Interviewer: What is the target?

Designer: Ribosome-binding factor A, a bacterial protein that helps the small ribosomal subunit mature.

Interviewer: And the site?

Designer: A stretch of beta sheet with its neighboring loops and helices, faced by a nanobody of 118 residues.

Interviewer: The target sequence is: MYTRSDRIRKALIKEISDIIQRHVKDPRISGIVSVTDVEVSADYKYAKTYVSVFGTEEQKEQTLEALQDSTPYIRSEIGKRVRLRYTPEIEFIRDDSLERGSRITELIDKISRGEL

The starting nanobody is: QVQLQESGGGLVQPGGSLRLSCIASGRTSDILSMGWFRQVPGKERTFVSGIDFIGDNTYYVNSVKGRFTISRDRAKNTVYLQMNSLKPEDTAVYYCAATAEGSPGHYWGQGTQVTVSS

Predicted complex (target, then binder):
């Protein structure tokens, strides 16, 4: 059985993926965007959304820019689809960025709790 | 983890057709999307077409739109790229790619050569 936090994380992955793929119409998004993970803060006010983008480095940057420009719309759509007391602020992060690389400390923590 | 194997490449005349296949194995239940890239020697791999596994939405670069069709067979964990009206400009090594939940980056196949020439 998954925790409430795990269920919210999975719901956000699913809904954000659908919103990006079906409802964000920005032409800078020219390839496949996959939401590979969502990290929700303990108070549920913030969500870091990790994305993988198929493309060149330029296409990846253009796609990330388009996603960031679309966060008010995406947050509004999340509020309609996921029944939370507060819809979290959304930040999109490339899953191969330096910030993602700093997750090595977090991987050490996962090792301490066992493999997932 | 996910392993990808491409097949279906070959030599074809301009205007001809080929169908590429990509079979996924391993932790296939984690796959979020699959697609095709192509690479000409000396250049980076470029996106060709992809399919997301959540909504089965398909994507194409403009240069192949209307000529290439991506599809999948869920039961066989296979993605296909039907390539019609092939042009010499389509000559490249075609790579299958996948993304998966909980895994950073992309999984790649070994590539299959497509050559369009008289």
């Amino acid at each position: 059985m998954y925790t409430r936090s795990d269920r919210i994380r999975k719901a956000l992955i699913k809904e954000i993926s659908d919103i990006i793929q079906r409802h964000v119409k920005d032409p800078r998004i020219s390839g496949i965007v996959s939401v590979t993970d969502v990290e929700v803060s303990a108070d549920y006010k913030y969500a870091k959304t990790y994305v993988s983008v198929f493309g060149t480095e330029e296409q990846k940057e253009q796609t990330l820019e388009a996603l960031q420009d679309s966060t008010p719309y995406i947050r509004s759509e999340i509020g309609k689809r996921v029944r939370l007391r507060y819809t979290p602020e959304i930040e999109f992060i490339r899953d191969d960025s330096l910030e993602r690389g700093s997750r090595i400390t977090e991987l050490i923590d996962k090792i301490s709790r066992g493999e997932l | 983890q996910v392993q990808l194997q491409e097949s279906g490449g070959g030599l074809v005349q301009p205007g001809g057709s080929l169908r590429l296949s990509c079979i996924a194995s391993g932790r296939t239940s984690d796959i979020l999307s699959m697609g095709w890239f192509r690479q000409v020697p000396g250049k980076e791999r470029t996106f060709v077409s992809g399919i997301d596994f959540i909504g089965d939405n398909t994507y194409y670069v403009n240069s192949v739109k209307g000529r290439f069709t991506i599809s999948r067979d869920r039961a066989k964990n296979t993605v296909y790229l039907q390539m019609n009206s092939l042009k010499p400009e389509d000559t490249a090594v075609y790579y299958c790619a996948a993304t998966a939940e909980g895994s950073p980056g992309h999984y790649w196949g070994q590539g299959t050569q497509v050559t369009v020439s008289s």

What are the comparisons based on?

Designer: Every structure and effect comes from a computed model of the interface, and none is measured. Residues are numbered sequentially along each chain, without an antibody numbering scheme.

Interviewer: Take Gly50Trp, Ala97Phe and Thr99Tyr together. The binder's Gly50 grazes target Ile32, and its Ala97 rests on target Phe54. Its Thr99 hydrogen-bonds to target Ser34 and lies against Ser52 and Phe54. Should this mutant be avoided?

Designer: Yes, predicted binding drops, and no reliable pose emerges. Three new aromatic rings probably overcrowd the interface, though none can be blamed individually. The starting design remains the current lead.

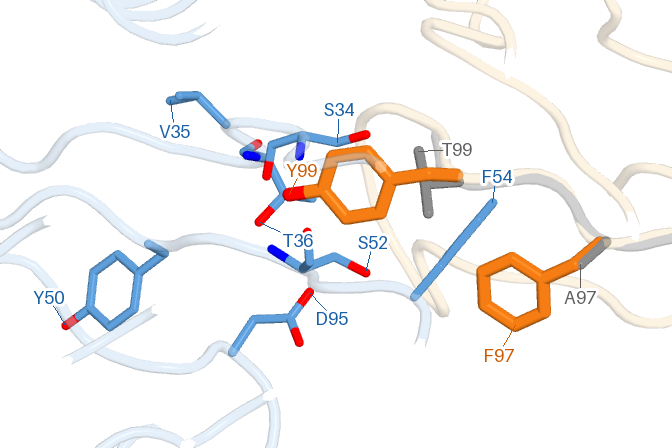
Thr99Tyr and Ala97Phe overlaid on the starting pose near target Ser34, Ser52 and Phe54, with old side chains gray, new ones orange and target residues blue. The close-ups each come from a single predicted structure, whose polar contacts are dashed; the text goes by what most predictions agree on, which may be fewer bonds.

Interviewer: Assess Thr99Ala alone, at that same CDR3 position by target Ser34, Ser52 and Phe54. Does it gain or lose affinity?

Designer: It is predicted to gain, and becomes the current lead. Ala99 keeps only the contact with target Phe54. A methyl group may fit beside that ring well enough to outweigh the lost hydrogen bond.

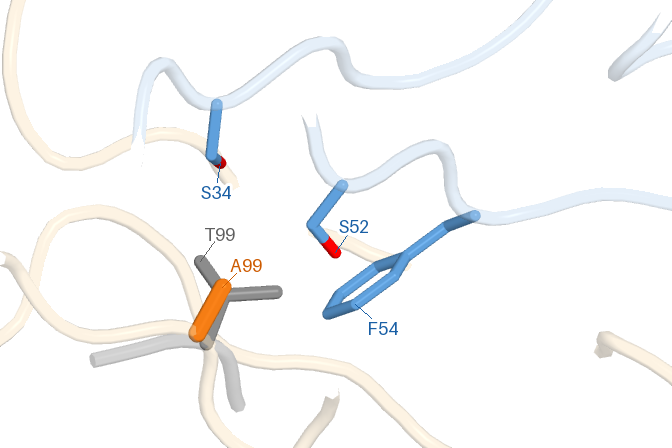
Thr99Ala with target Ser34, Ser52 and Phe54.

Interviewer: The binder's Asp52, in CDR2, lies against target Gln21, and its Pro104, in CDR3, against target Ile104. Explain what Asp52Tyr with Pro104Phe does.

Designer: The pair enhances modelled binding, so both are carried forward. Tyr52 reaches target Ile32 as well as Gln21, and Phe104 covers target Arg100, Gly101 and Ile104. The binder's Ser103 also gains a backbone hydrogen bond to target Arg100. The rings plausibly bury more surface, but their contributions can't be separated.

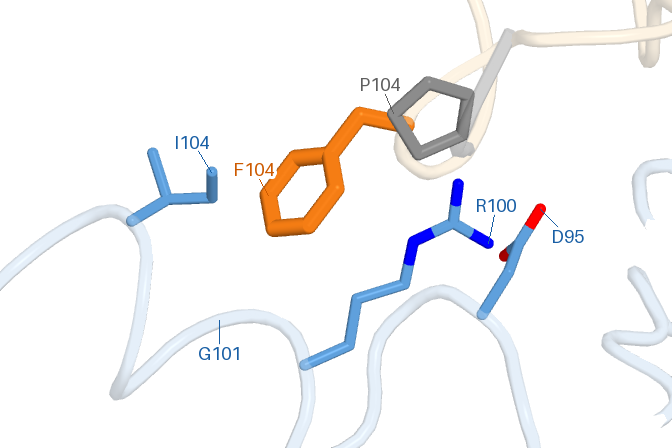
Pro104Phe with target Asp95, Arg100, Gly101 and Ile104.

Interviewer: In the current lead, Leu32 sits on target Ser34 and Thr36, Ser33 hydrogen-bonds to target Ser34 and touches Phe54, and Tyr59 covers target Gly31 and Ile32. Should Leu32Met, Ser33Phe and Tyr59Met be avoided?

Designer: As a set, yes. Predicted binding drops sharply, with no dependable placement. Phenylalanine cannot make the serine's side-chain hydrogen bond, which is one possible cause.

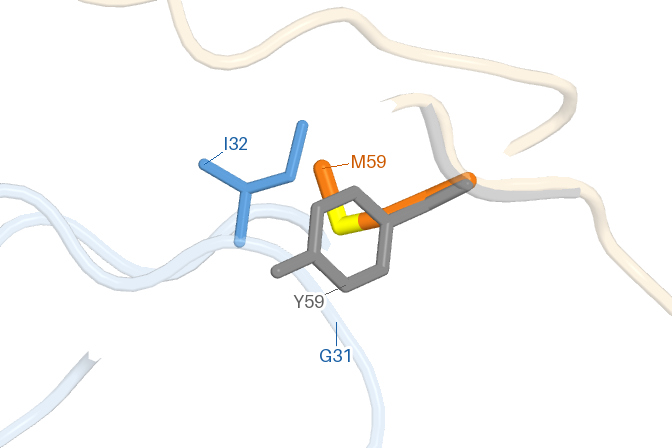
Tyr59Met overlaid on the lead's pose, with target Gly31 and Ile32.

Interviewer: The binder's Ala99 rests on target Phe54. Is Ala99Gly likely to gain or lose affinity?

Designer: It is predicted to lose a great deal, and the pose becomes uncertain. Glycine removes the methyl against Phe54 and loosens the backbone. Since alanine also beats threonine, the position seems to want a small side chain, but more than a hydrogen.

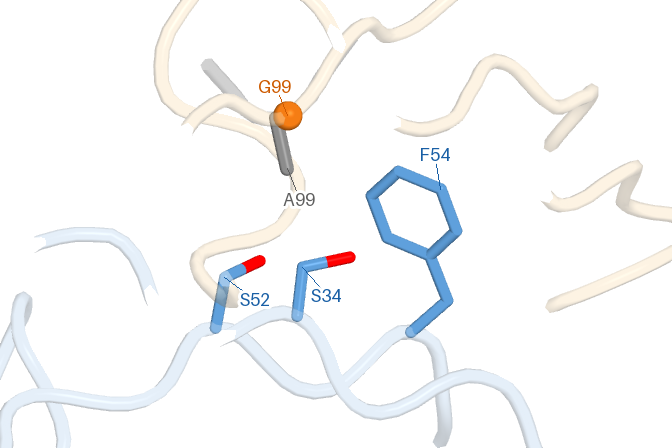
Ala99Gly overlaid on the lead's pose, with target Ser34, Ser52 and Phe54.

Interviewer: The binder's Gly35, in CDR1, only brushes target Phe54. What does Gly35Asp do?

Designer: It severely impairs predicted binding, leaving no clear pose. The faint contact may simply mean that glycine leaves room for the ring. Aspartate would put both bulk and charge into that nonpolar space.

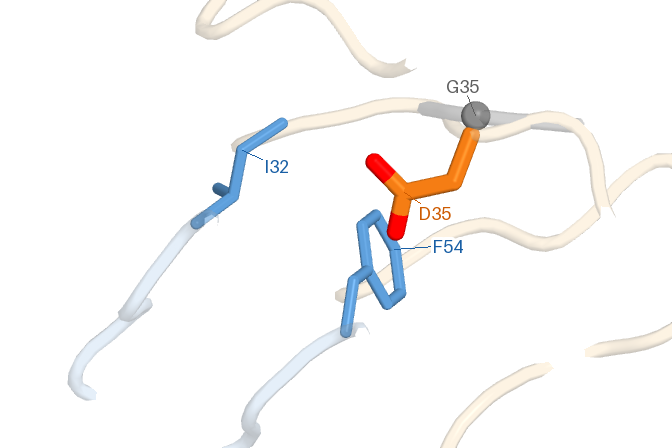
Gly35Asp overlaid on the lead's pose, with target Ile32 and Phe54.

Interviewer: In CDR3, Ala98 skims target Phe54, and Gly102 forms a backbone-to-backbone hydrogen bond with target Thr36. Should Ala98Pro with Gly102Tyr be avoided?

Designer: Yes, expected binding falls steeply, and the model cannot settle on a complex. Adding proline and removing glycine both restrict the backbone, so either might distort the loop that meets Thr36.

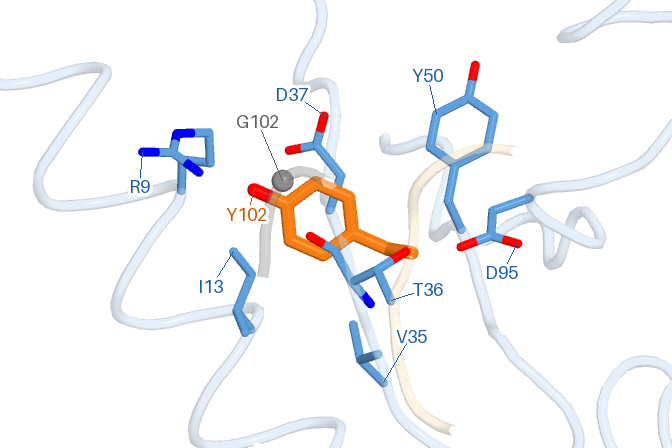
Gly102Tyr overlaid on the lead's pose, with target Ile13, Val35 and Thr36.

Interviewer: The binder's Ser33 bonds to target Ser34, and both it and Ala99 touch target Phe54. Assess Ser33Asn with Ala99Arg.

Designer: A large loss of affinity is predicted, without a trustworthy pose. Asparagine can still hydrogen-bond, so I suspect the long, charged arginine, although this mutant doesn't isolate it.

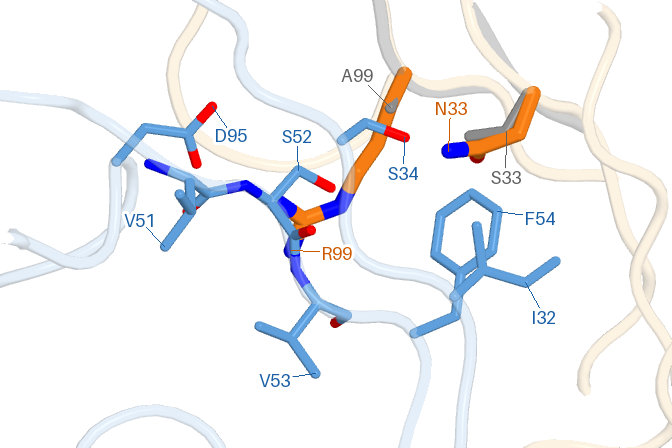
Ser33Asn and Ala99Arg overlaid on the lead's pose, with target Ser34, Ser52 and Phe54.

Interviewer: The binder's Gly50 grazes target Ile32, and its Ser103 has that backbone hydrogen bond to target Arg100. Explain the effect of Gly50Met with Ser103Tyr.

Designer: Modelled binding is badly impaired, and the placement is unresolved. Methionine may not fit beside Ile32, or tyrosine may disturb the shape of CDR3.

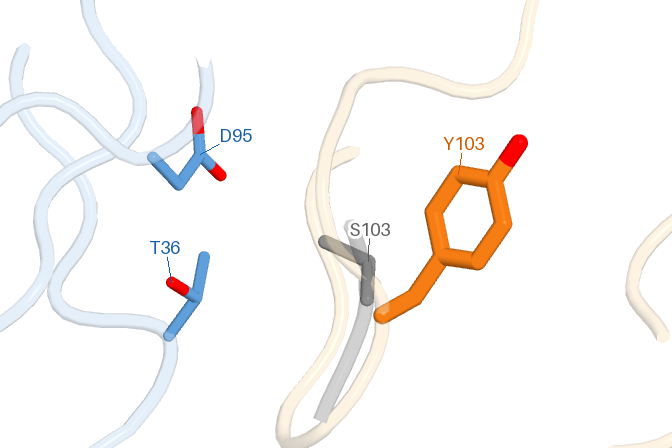
Ser103Tyr with target Thr36 and Asp95.

Interviewer: In CDR2, Asn57 brushes target Gln21 and Tyr59 covers target Gly31 and Ile32. In CDR3, Ala100 just reaches target Thr36. Should Asn57Lys, Tyr59Thr and Ala100Val be avoided?

Designer: No, together they boost predicted binding and give the new current lead. Lys57 lightly touches target Gln21 and Ile32, Thr59 stays against Ile32, and Val100 still only skims Thr36. The binder's Ser103 loses its bond to target Arg100. These contacts don't explain the gain.

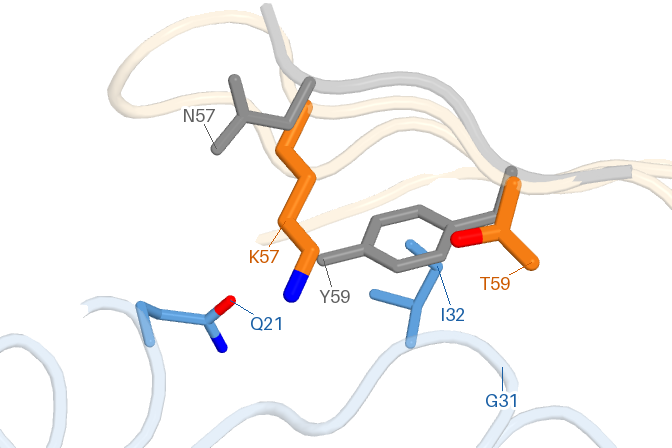
Tyr59Thr and Asn57Lys with target Gln21, Gly31 and Ile32.

Interviewer: The binder's Phe104 now lies against target Asp95 and Arg100, and its Gly35 still brushes target Phe54. Would Gly35Lys with Phe104Tyr gain or lose affinity?

Designer: It is expected to lose heavily, and yields no credible pose. Lysine and aspartate carry opposite charges, yet both appear at position 35 in much weaker predictions. That suggests the spot rejects bulk or any buried charge, though tyrosine may contribute here.

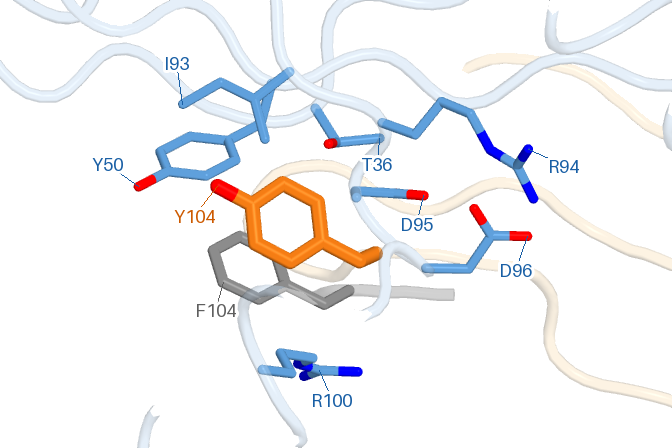
Phe104Tyr overlaid on the lead's pose, with target Asp95 and Arg100.

Interviewer: What does Phe104Tyr, by target Asp95 and Arg100, do when paired instead with Gly50Glu, next to target Ile32?

Designer: It greatly impairs computed binding, again without a settled pose. Glutamate would bring a charge up to a hydrophobic side chain. Each mutant replacing Gly50 has fared worse, but always with other mutations, and Phe104Tyr is likewise untested alone.

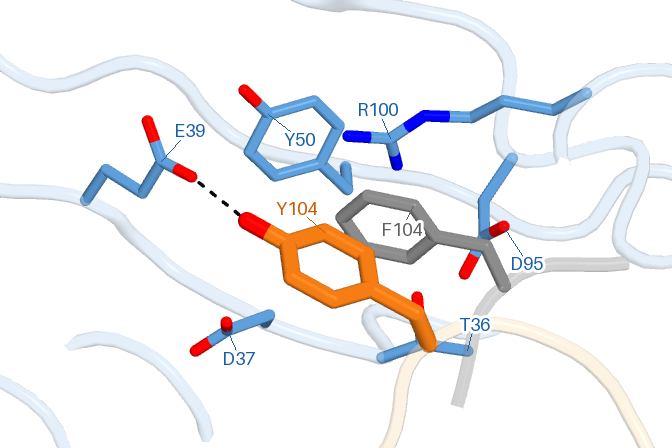
Phe104Tyr with target Thr36, Asp95 and Arg100.

Interviewer: Should Ser33Met with Phe104Gln be avoided? The serine meets target Ser34 and Phe54, and the phenylalanine meets target Asp95 and Arg100.

Designer: Yes, predicted binding drops a long way, and the docking is uncertain. Methionine gives up the serine's hydroxyl and needs more room, which could explain it. The glutamine's share is unknown.

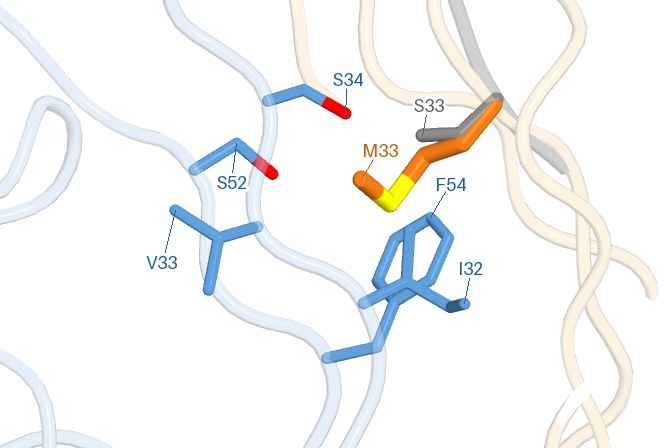
Ser33Met overlaid on the lead's pose, with target Ile32, Ser34 and Phe54.

Interviewer: The binder's Leu32 lies across target Ser34 and Thr36, and its Ala97 against target Phe54. Assess Leu32Phe with Ala97Arg.

Designer: It is likely to lose much of its predicted affinity, with no firm pose. Arginine probably crowds Phe54, as phenylalanine at 97 may have done, but the new ring at 32 could also fit poorly.

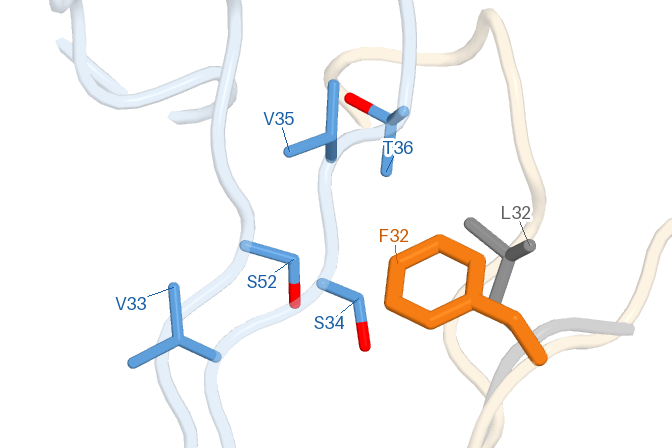
Leu32Phe overlaid on the lead's pose, with target Ser34, Val35 and Thr36.

Interviewer: The binder's Ile54, in CDR2, has no lasting target contact, while its Phe104 leans on target Asp95 and Arg100. Explain what Ile54Ser with Phe104Pro does.

Designer: It enhances predicted binding and becomes the current lead. Ser54 makes no steady contact either, and the restored Pro104 only grazes target Asp95, Arg100 and Ile104. The contacts offer no explanation, though proline might steady the loop. The ring at 104 is dispensable here, which hints that Tyr52 mattered more in their earlier pairing.

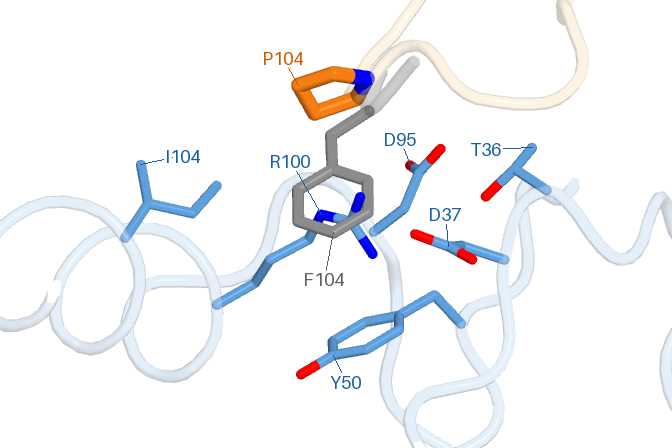
Phe104Pro with target Asp95, Arg100 and Ile104.

Interviewer: The binder's Ser33 still meets target Ser34 and Phe54, and its Gly105 makes a backbone hydrogen bond to target Asp95. Should Ser33Leu with Gly105Glu be avoided?

Designer: Yes, modelled binding plunges, and no convincing pose remains. Leucine's side chain cannot hydrogen-bond to Ser34, and glutamate might be repelled by Asp95. Either could be responsible.

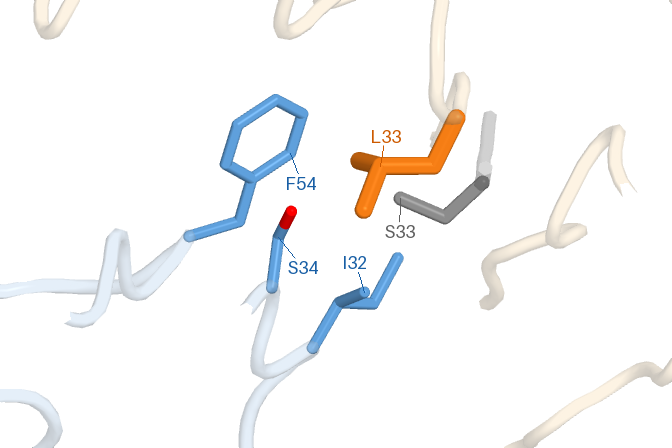
Ser33Leu with target Ile32, Ser34 and Phe54.

Interviewer: The binder's Tyr52 now spans target Gln21, Ile32 and Ser34. Its Ser33 bonds to target Ser34 and, like Ala99, touches target Phe54. Do Ser33Asn, Tyr52Asn and Ala99Leu gain or lose affinity?

Designer: They are predicted to lose a lot, and the pose shifts. Asn33 keeps the serine's contacts, adding target Ile32 and a hydrogen bond to the backbone of target Val33. Asn52 only grazes target Gln21 and Ile32, while Leu99 leaves target Phe54 for Ser34, Thr36 and Ser52.

The binder's Lys57 and Tyr60 gain hydrogen bonds to target Ile29 and Gln59, respectively. However, its Gly102 and Gly105 lose theirs to target Thr36 and Asp95, and its Leu32 comes off Thr36. Leucine may be prying CDR3 away, and the new bonds apparently don't compensate.

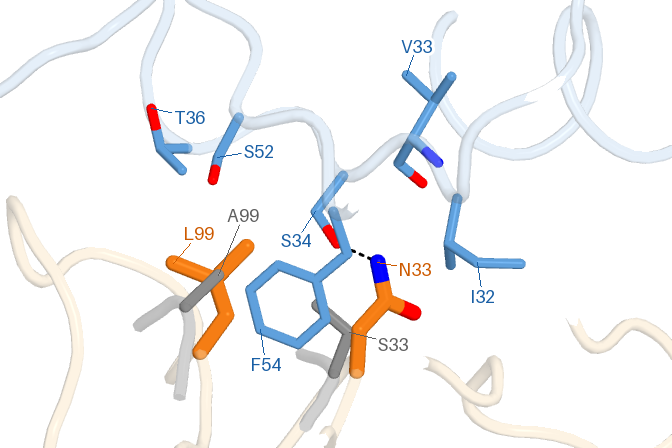
Ser33Asn and Ala99Leu with target Val33, Ser34, Thr36 and Phe54.

Interviewer: Which design is best overall?

Designer: The current lead, carrying Asp52Tyr, Ile54Ser, Asn57Lys, Tyr59Thr, Thr99Ala and Ala100Val. It is predicted to bind far better than the start, with a confidently modelled interface.

Its sequence is: QVQLQESGGGLVQPGGSLRLSCIASGRTSDILSMGWFRQVPGKERTFVSGIYFSGDKTTYVNSVKGRFTISRDRAKNTVYLQMNSLKPEDTAVYYCAAAVEGSPGHYWGQGTQVTVSS

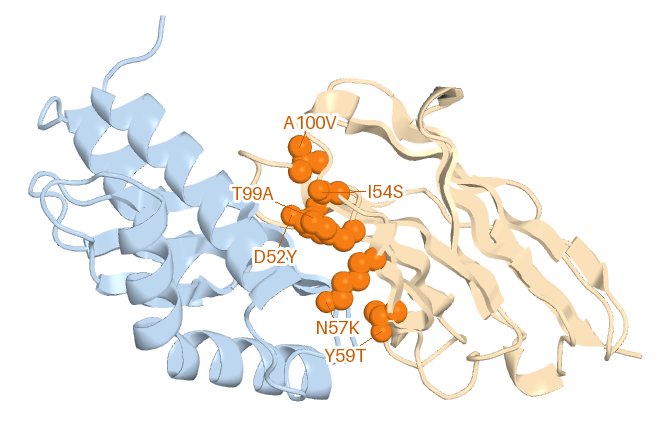
The whole final complex, with the target pale blue, the binder pale orange and side chains that differ from the start as orange spheres.

Interviewer: So what does this target want from a binder?

Designer: The predictions favor a snug pocket for target Phe54, lined by the binder's framework Phe37 and Phe47, its His106, and the small Ser33, Ala97 and Ala99. Single mutations support alanine at 99 over threonine or glycine, and glycine at 35 over aspartate.

They also favor keeping the hydrogen bonds around it: binder Ser33 to target Ser34, binder His106 to target Ser52, and the backbones of binder Gly102 and Gly105 to target Thr36 and Asp95. The binder's Leu32 adds packing across target Ser34 and Thr36. In CDR2, the favored design covers target Ile32 with aromatic Tyr52 and compact Thr59, which also bonds to the backbone of target Ser30.

They disfavor large or charged side chains at binder positions 33, 35, 50, 97 and 99, and replacing the CDR3 glycines, though most of that evidence comes from combined mutations. Here, leaving room for the target's Phe54 and Ile32 appears to matter more than adding contacts.